# Binder variants against an excisionase-family protein

The target is a DNA binding domain-containing protein of the excisionase family, from Bacillaceae.

Target sequence, possibly a single domain: MSVDRQTLTAKEVSEYIGVSIDMIYKMVRENSIPYIPVGNRKLFRRESIDQWLMEKEATVTDTKETSEINLSIF

Starting minibinder: SLEAAKRELREIIIGNLEFFASENGGAPDILRVAREGRRISLRELAERAAKVLKKYDDEEAEDLAEAYSRLAKKLEEIFQ

In silico complex, binder last:
């Protein structure tokens, strides 16, 4: 079974999934990444991010691309 | 293409500036940078975005400002 139920900041999600923090905030304002607003901060449950990644992998379908996780320049 | 990627990144920066401004009561200095963002280079936009975001005592603003500072430096280095 999956790991603990920790909550991540946007910066931590960026590091966790290898996507720029700039893009994390884009997905937040578009409501395309699961998050919990707490005051003026956005928190992310690790389990929710893992599930969200699994769903994205399934919708990409037949491609063998495995390099989309290296977007660290931002 | 490179130019398409730069255009997309410009729009992301502008949108994030508008988003942050709306969470901070309108923030006219941030919104001015967003409005100018299509009239200046991507490097200059990233630099100005970083500077204006650093004026706010807010952890999310600072994290984003750091990202844009790094982007501005990378863009400056591309032509070296």
């Amino acid at each position: 079974m999956s790991v603990d139920r920790q909550t991540l900041t946007a910066k931590e999600v960026s590091e966790y999934i290898g996507v720029s923090i700039d893009m994390i905030y884009k997905m937040v304002r578009e409501n395309s990444i699961p998050y919990i607003p707490v005051g003026n901060r956005k928190l992310f449950r690790r389990e929710s991010i893992d599930q969200w990644l699994m769903e994205k992998e399934a919708t990409v379908t037949d491609t063998k691309e495995t390099s989309e996780i290296n977007l660290s320049i931002f | 293409s490179l130019e398409a990627a730069k255009r997309e990144l410009r729009e992301i920066i502008i949108g994030n500036l508008e988003f942050f401004a709306s969470e901070n009561g309108g923030a006219p200095d941030i919104l001015r940078v967003a409005r100018e963002g299509r009239r200046i280079s991507l490097r200059e936009l990233a630099e100005r975005a970083a500077k204006v975001l650093k004026k706010y005592d807010d952890e999310e603003a600072e994290d984003l400002a750091e990202a844009y500072s790094r982007l501005a430096k990378k863009l400056e280095e591309i032509f070296q």

Every structure and binding effect here is a computed estimate, and none has been measured.

## 1. Phe19→Asp and Glu60→Asp

In the starting design, the first incumbent, binder Phe19 rests against target Val28, Arg29 and Lys42. Binder Glu60 touches target Tyr25 and Arg41 and holds Lys42 by a salt bridge and a backbone hydrogen bond. Is the variant with both changes predicted to improve on the incumbent?

No, it is a large step backward, with no reliable placement on the target. Lost aromatic packing or the shorter reach at position 60 could be responsible.

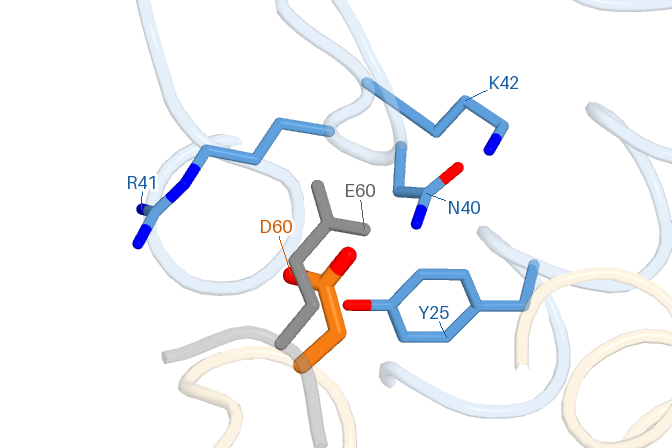
Glu60→Asp, with the old side chain gray, the new one orange, and target Tyr25, Asn40, Arg41 and Lys42 blue. Only one of the repeated predictions is pictured each time, with dashes for its possible hydrogen bonds; the text counts only contacts that most of the models share.

## 2. Asn16→Trp and Lys74→Tyr

Binder Asn16 hydrogen-bonds to target Arg29 and the backbone of Asp22 and Lys26, and touches Tyr25. Binder Lys74 has no lasting contact. True or false: these changes alter predicted binding very little.

False; it deteriorates sharply, and no convincing complex emerges. Tryptophan is probably too bulky to reproduce asparagine's hydrogen bonds, though the two changes cannot be separated.

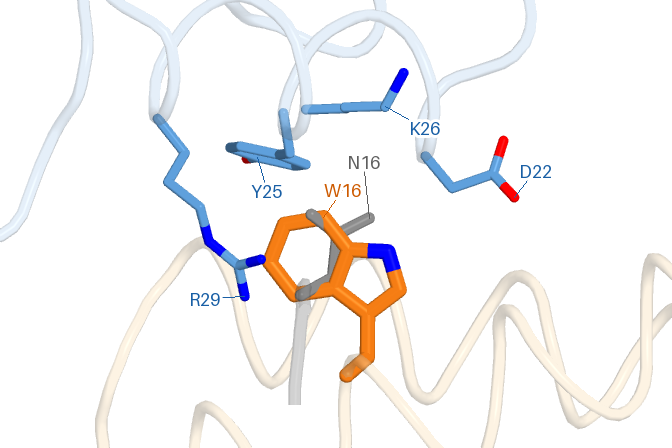
Asn16→Trp beside target Asp22, Tyr25, Lys26 and Arg29.

## 3. Leu64→Val and Tyr68→Leu

On the binder's fourth helix, Leu64 lies against target Asp22 and Tyr25, and Tyr68 against that same aspartate. Judge this variant: does predicted binding drop?

Yes, it drops steeply, leaving the binder's position uncertain. Both replacements are smaller and may leave gaps over the target helix.

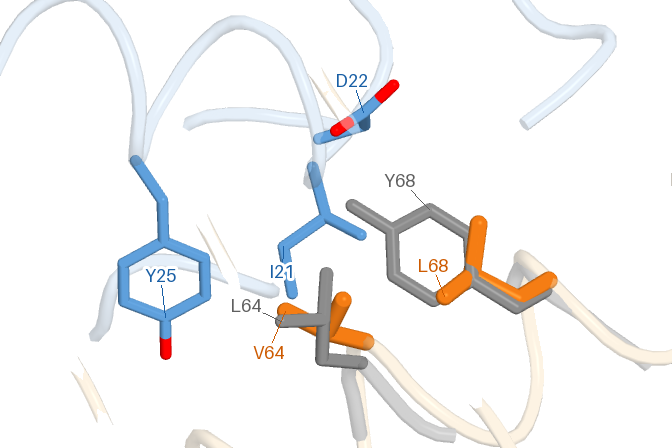
Leu64→Val and Tyr68→Leu laid onto the earlier pose, with target Ile21, Asp22 and Tyr25.

## 4. Phe19→Asp

Phe19, on the binder's first helix, covers target Val28, Arg29 and Lys42. Indicate whether Phe19→Asp alone raises, lowers or preserves predicted binding.

It raises it, and this variant becomes the incumbent. Asp19 touches only target Arg29, whose charged surroundings may suit a polar group better than a ring. Binder Ile12 gains target Met23, and binder Asp63 gains target Ile21 and a hydrogen bond to Tyr25, while binder Asn16 and Glu60 shed some contacts. The result implicates Glu60→Asp in the first variant's loss.

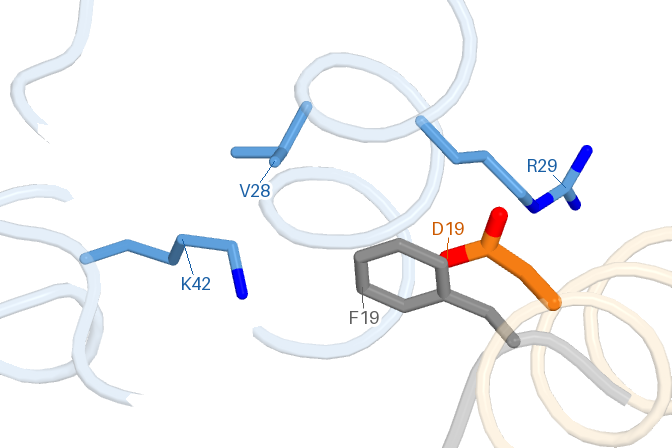
Phe19→Asp beside target Val28, Arg29 and Lys42.

## 5. Glu60→Tyr and Asp63→Val

Binder Glu60 touches target Tyr25 and pairs with Lys42. Binder Asp63 sits against target Ile21 and Tyr25, hydrogen-bonding to the latter. Would you expect these changes to improve on the incumbent?

No, the prediction is a long step backward, without a dependable binding arrangement. Valine cannot keep the side-chain hydrogen bond, and a rigid ring may fit poorly at position 60.

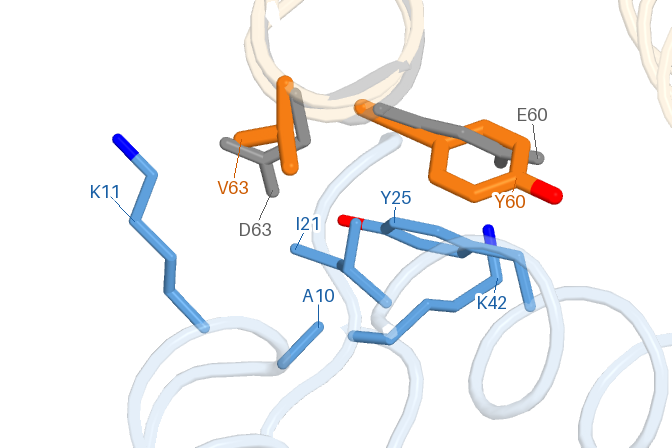
Glu60→Tyr and Asp63→Val laid onto the earlier pose, with target Lys11, Ile21, Tyr25 and Lys42.

## 6. Asn16→Lys and Glu23→Gln

Binder Asn16 still hydrogen-bonds to target Asp22, Lys26 and Arg29, while binder Glu23 grazes target Lys42. True or false: these changes make little difference to modelled binding.

False; it deteriorates greatly, and the contacts become uncertain. A long, positive lysine beside target Lys26 and Arg29 is a plausible cause, although removing the binder's nearby negative charge may contribute.

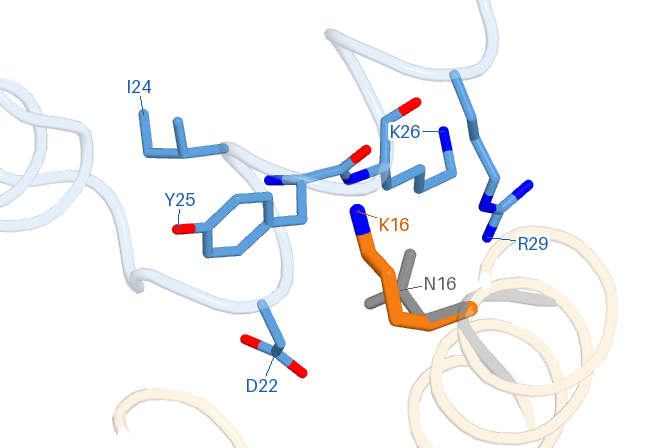
Asn16→Lys laid onto the earlier pose, with target Asp22, Tyr25, Lys26 and Arg29.

## 7. Ile12→Lys and Tyr68→Asn

Binder Ile12 nestles among target Asp22, Met23 and Lys26, and binder Tyr68 also meets that aspartate. Judge this pair: does computed binding drop?

Yes, it drops a long way. Lys12 forms a salt bridge with target Asp22, but Asn68 makes no lasting contact and the binder shifts. Despite new contacts along the fourth helix, binder Asn16 loses its bonds to target Asp22 and Arg29. The added charge pair apparently cannot offset that disruption.

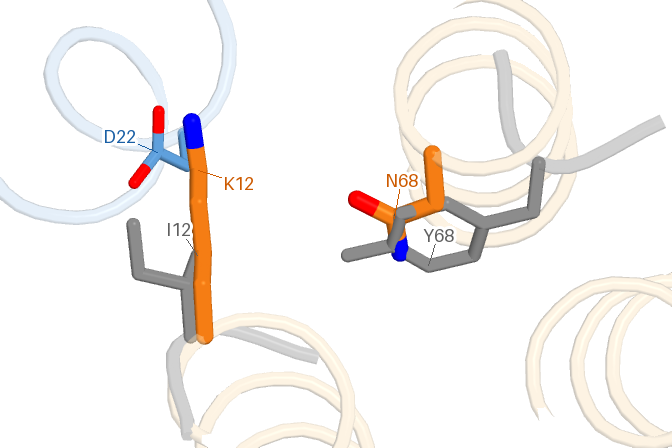
Ile12→Lys and Tyr68→Asn near target Asp22, with the old binder laid onto the new pose.

## 8. Gly15→Gln and Asn16→Trp

Binder Gly15 just brushes target Arg29, while its neighbor Asn16 bonds to that arginine and the target backbone. Indicate whether these changes raise, lower or preserve expected binding.

They lower it severely, and no trustworthy complex forms. Both variants carrying Trp16 fare badly, suggesting that the site needs a compact polar residue, though neither isolates that change.

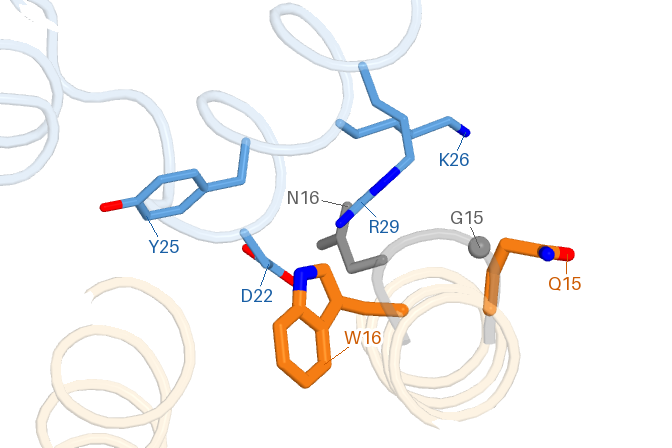
Gly15→Gln and Asn16→Trp beside target Asp22, Tyr25, Lys26 and Arg29.

## 9. Lys6→Met and Glu60→Met

Binder Lys6 makes no persistent contact, while binder Glu60 leans on target Tyr25 and forms a salt bridge with Lys42. Is this variant predicted to be an improvement on the incumbent?

Yes, it is, and both changes carry forward. Met6 remains out of contact, and Met60 keeps target Tyr25 but gives up the salt bridge. A long, flexible chain against that ring may matter more than charge, which would fit the poor showing of variants with aspartate or tyrosine here. Neither methionine can take sole credit.

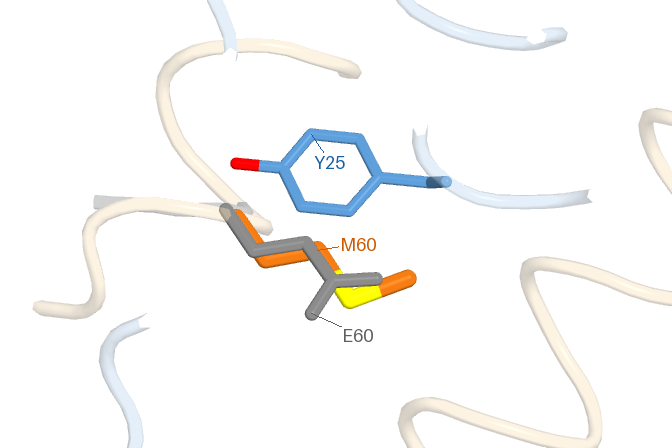
Glu60→Met near target Tyr25, with the old binder laid onto the new pose.

## 10. Leu2→Met and Asn16→Asp

Binder Leu2 has no regular target partner, whereas Asn16 bonds to target Arg29 and the backbone of Asp22 and Lys26. True or false: predicted binding hardly moves with these changes.

False; it deteriorates badly, with no clear docking position. Aspartate matches asparagine's size but lacks its hydrogen-bond donor, which the target backbone probably requires.

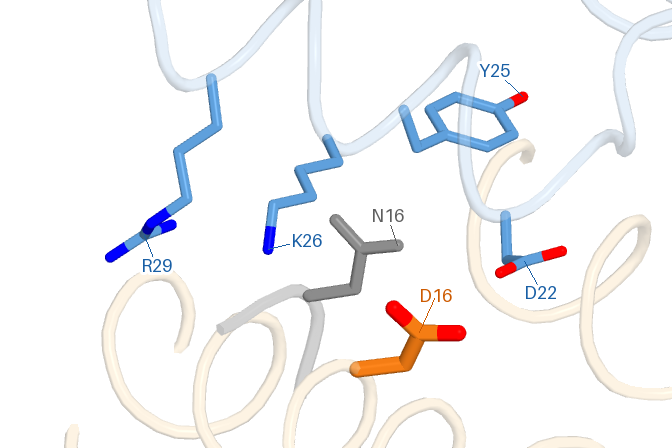
Asn16→Asp beside target Asp22, Tyr25, Lys26 and Arg29.

## 11. Asp63→Met and Lys74→Phe

Binder Asp63 touches target Ile21 and hydrogen-bonds to Tyr25, while binder Lys74 has no stable partner. Judge this variant: does modelled binding drop?

Yes, it drops heavily, and the binder cannot be placed reliably. As with valine, losing the hydrogen bond at position 63 is a likely reason, but each variant carries a second change.

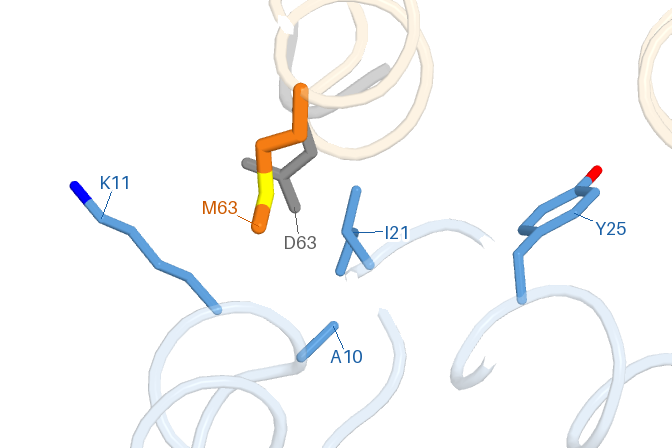
Asp63→Met beside target Ala10, Lys11, Ile21 and Tyr25.

## 12. Glu66→Gln

Binder Glu66, on the fourth helix, forms a salt bridge with target Lys11. Indicate whether Glu66→Gln raises, lowers or preserves predicted binding.

It roughly preserves it, and the incumbent stays. Gln66 only skims the lysine, so the bridge seems to contribute little, as is common for charge pairs exposed to water.

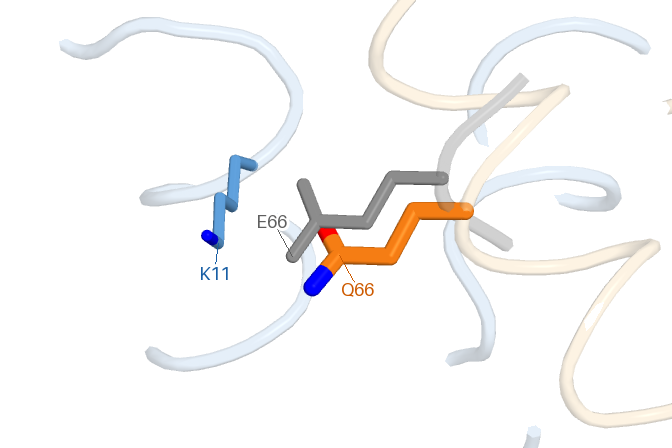
Glu66→Gln beside target Lys11.

## 13. Asp19→Gln and Leu71→Met

Binder Asp19 rests on target Arg29, and binder Leu71 has no consistent contact. Would you expect this variant to improve on the incumbent?

No, the two are predicted to be roughly equal, and neither change is kept. Gln19 still meets target Arg29, while binder Met71 grazes target Asp22. Polarity, more than negative charge, may therefore be what suits position 19.

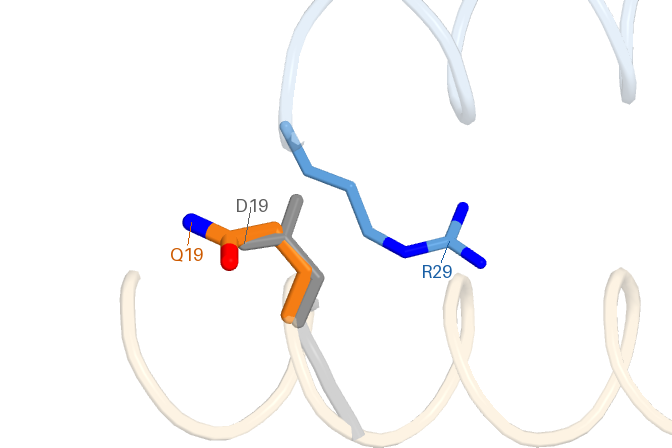
Asp19→Gln beside target Arg29.

## 14. Ala5→Gly and Tyr68→Phe

Binder Ala5 makes no sustained contact, and binder Tyr68 lies against target Asp22. True or false: these changes leave computed binding much the same.

False; it deteriorates greatly. Phe68 still lies against the aspartate and Gly5 stays out of contact, so the contacts do not explain the loss. Glycine may destabilize the first helix, or the tyrosine hydroxyl may matter.

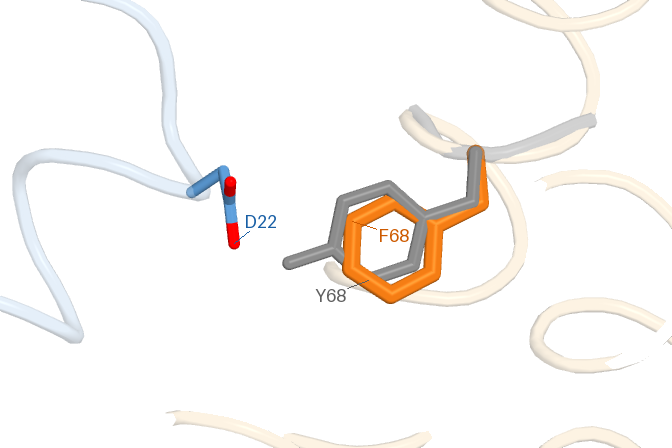
Tyr68→Phe beside target Asp22.

## 15. Lys73→Glu

Binder Lys73 sits late in the fourth helix without a lasting target contact. Judge this charge reversal: does predicted binding drop?

No, it holds steady, and the incumbent remains. Glu73 finds no target partner either, presumably making its charge unimportant.

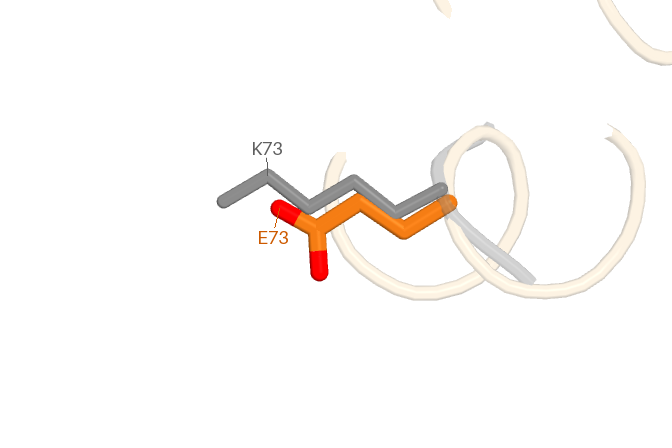
Lys73→Glu, with no target residue close enough to draw.

## 16. Gly15→Gln

In the incumbent, the backbone of binder Gly15 hydrogen-bonds to target Arg29. Indicate whether Gly15→Gln alone raises, lowers or preserves expected binding.

It lowers it sharply, even though Gln15 also hydrogen-bonds to the arginine. The contacts offer no clear explanation; perhaps the added side chain hinders the close approach that glycine allows. This change could also account for some of the eighth variant's loss.

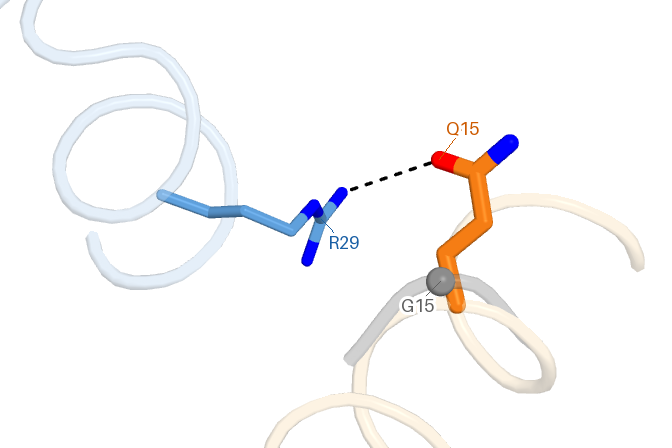
Gly15→Gln beside target Arg29.

## 17. Leu9→Lys and Ile12→Thr

Binder Leu9 scarcely reaches target Asp22, while binder Ile12 presses against target Asp22 and Lys26. Is this variant predicted to improve on the incumbent?

Yes, it is an improvement and becomes the incumbent. Lys9 lies against target Asp22 and forms a salt bridge with it, and binder Tyr68 gains a hydrogen bond to the same residue. Thr12 keeps isoleucine's contacts and adds a backbone hydrogen bond to target Arg29. Position 9 may offer lysine a better approach than position 12, though the two changes share the result.

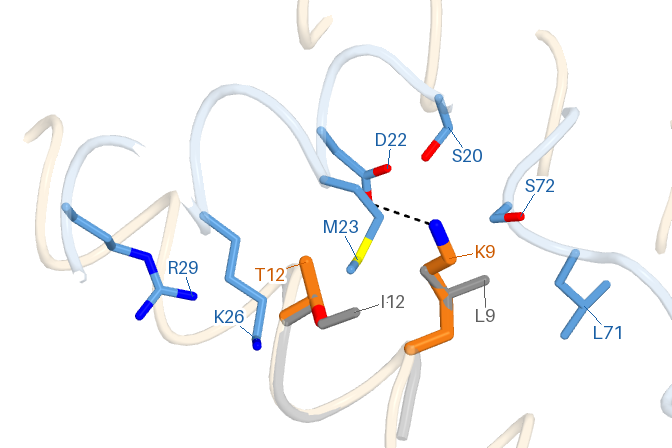
Leu9→Lys and Ile12→Thr near target Ser20, Asp22, Met23, Lys26 and Arg29.

## The resulting design

The best design overall carries Lys6→Met, Leu9→Lys, Ile12→Thr, Phe19→Asp and Glu60→Met. It is predicted to bind far better than the start, through a confidently modelled interface.

Final sequence: SLEAAMREKRETIIGNLEDFASENGGAPDILRVAREGRRISLRELAERAAKVLKKYDDEMAEDLAEAYSRLAKKLEEIFQ

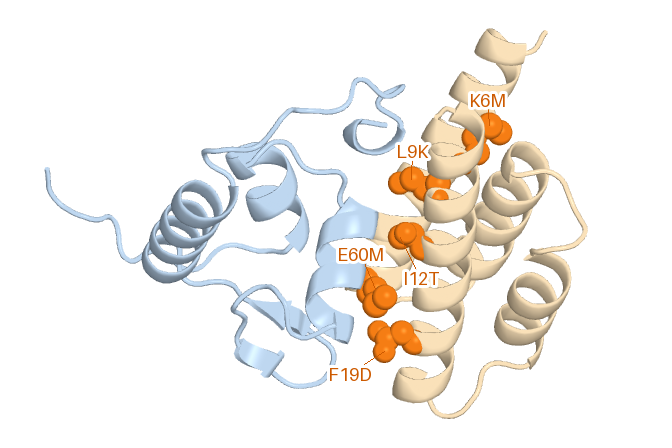
The final complex, with the target pale blue, the binder pale orange, and side chains that differ from the start as orange spheres.

## What the predictions favor

The predictions favor a binder whose first and fourth helices engage target Asp22, Tyr25, Lys26 and Arg29. On the binder's first helix, that means a positive Lys9 together with a compact Thr12, a tiny Gly15, the hydrogen-bonding amide of Asn16, and a polar residue at 19.

On the fourth helix, they favor flexible Met60 and hydrogen-bonding Asp63 against target Tyr25, with hydrophobic Leu64 and the ring and hydroxyl of Tyr68 against target Asp22. Binder Glu23, Glu59 and Glu66 pair with target Lys42, Arg41 and Lys11 respectively, though the last bridge appears dispensable.

The clearest binder change to avoid is glutamine at 15. Paired changes also argue against replacing Asn16 or Tyr68, shrinking Leu64, making position 63 hydrophobic, or putting aspartate or tyrosine at 60.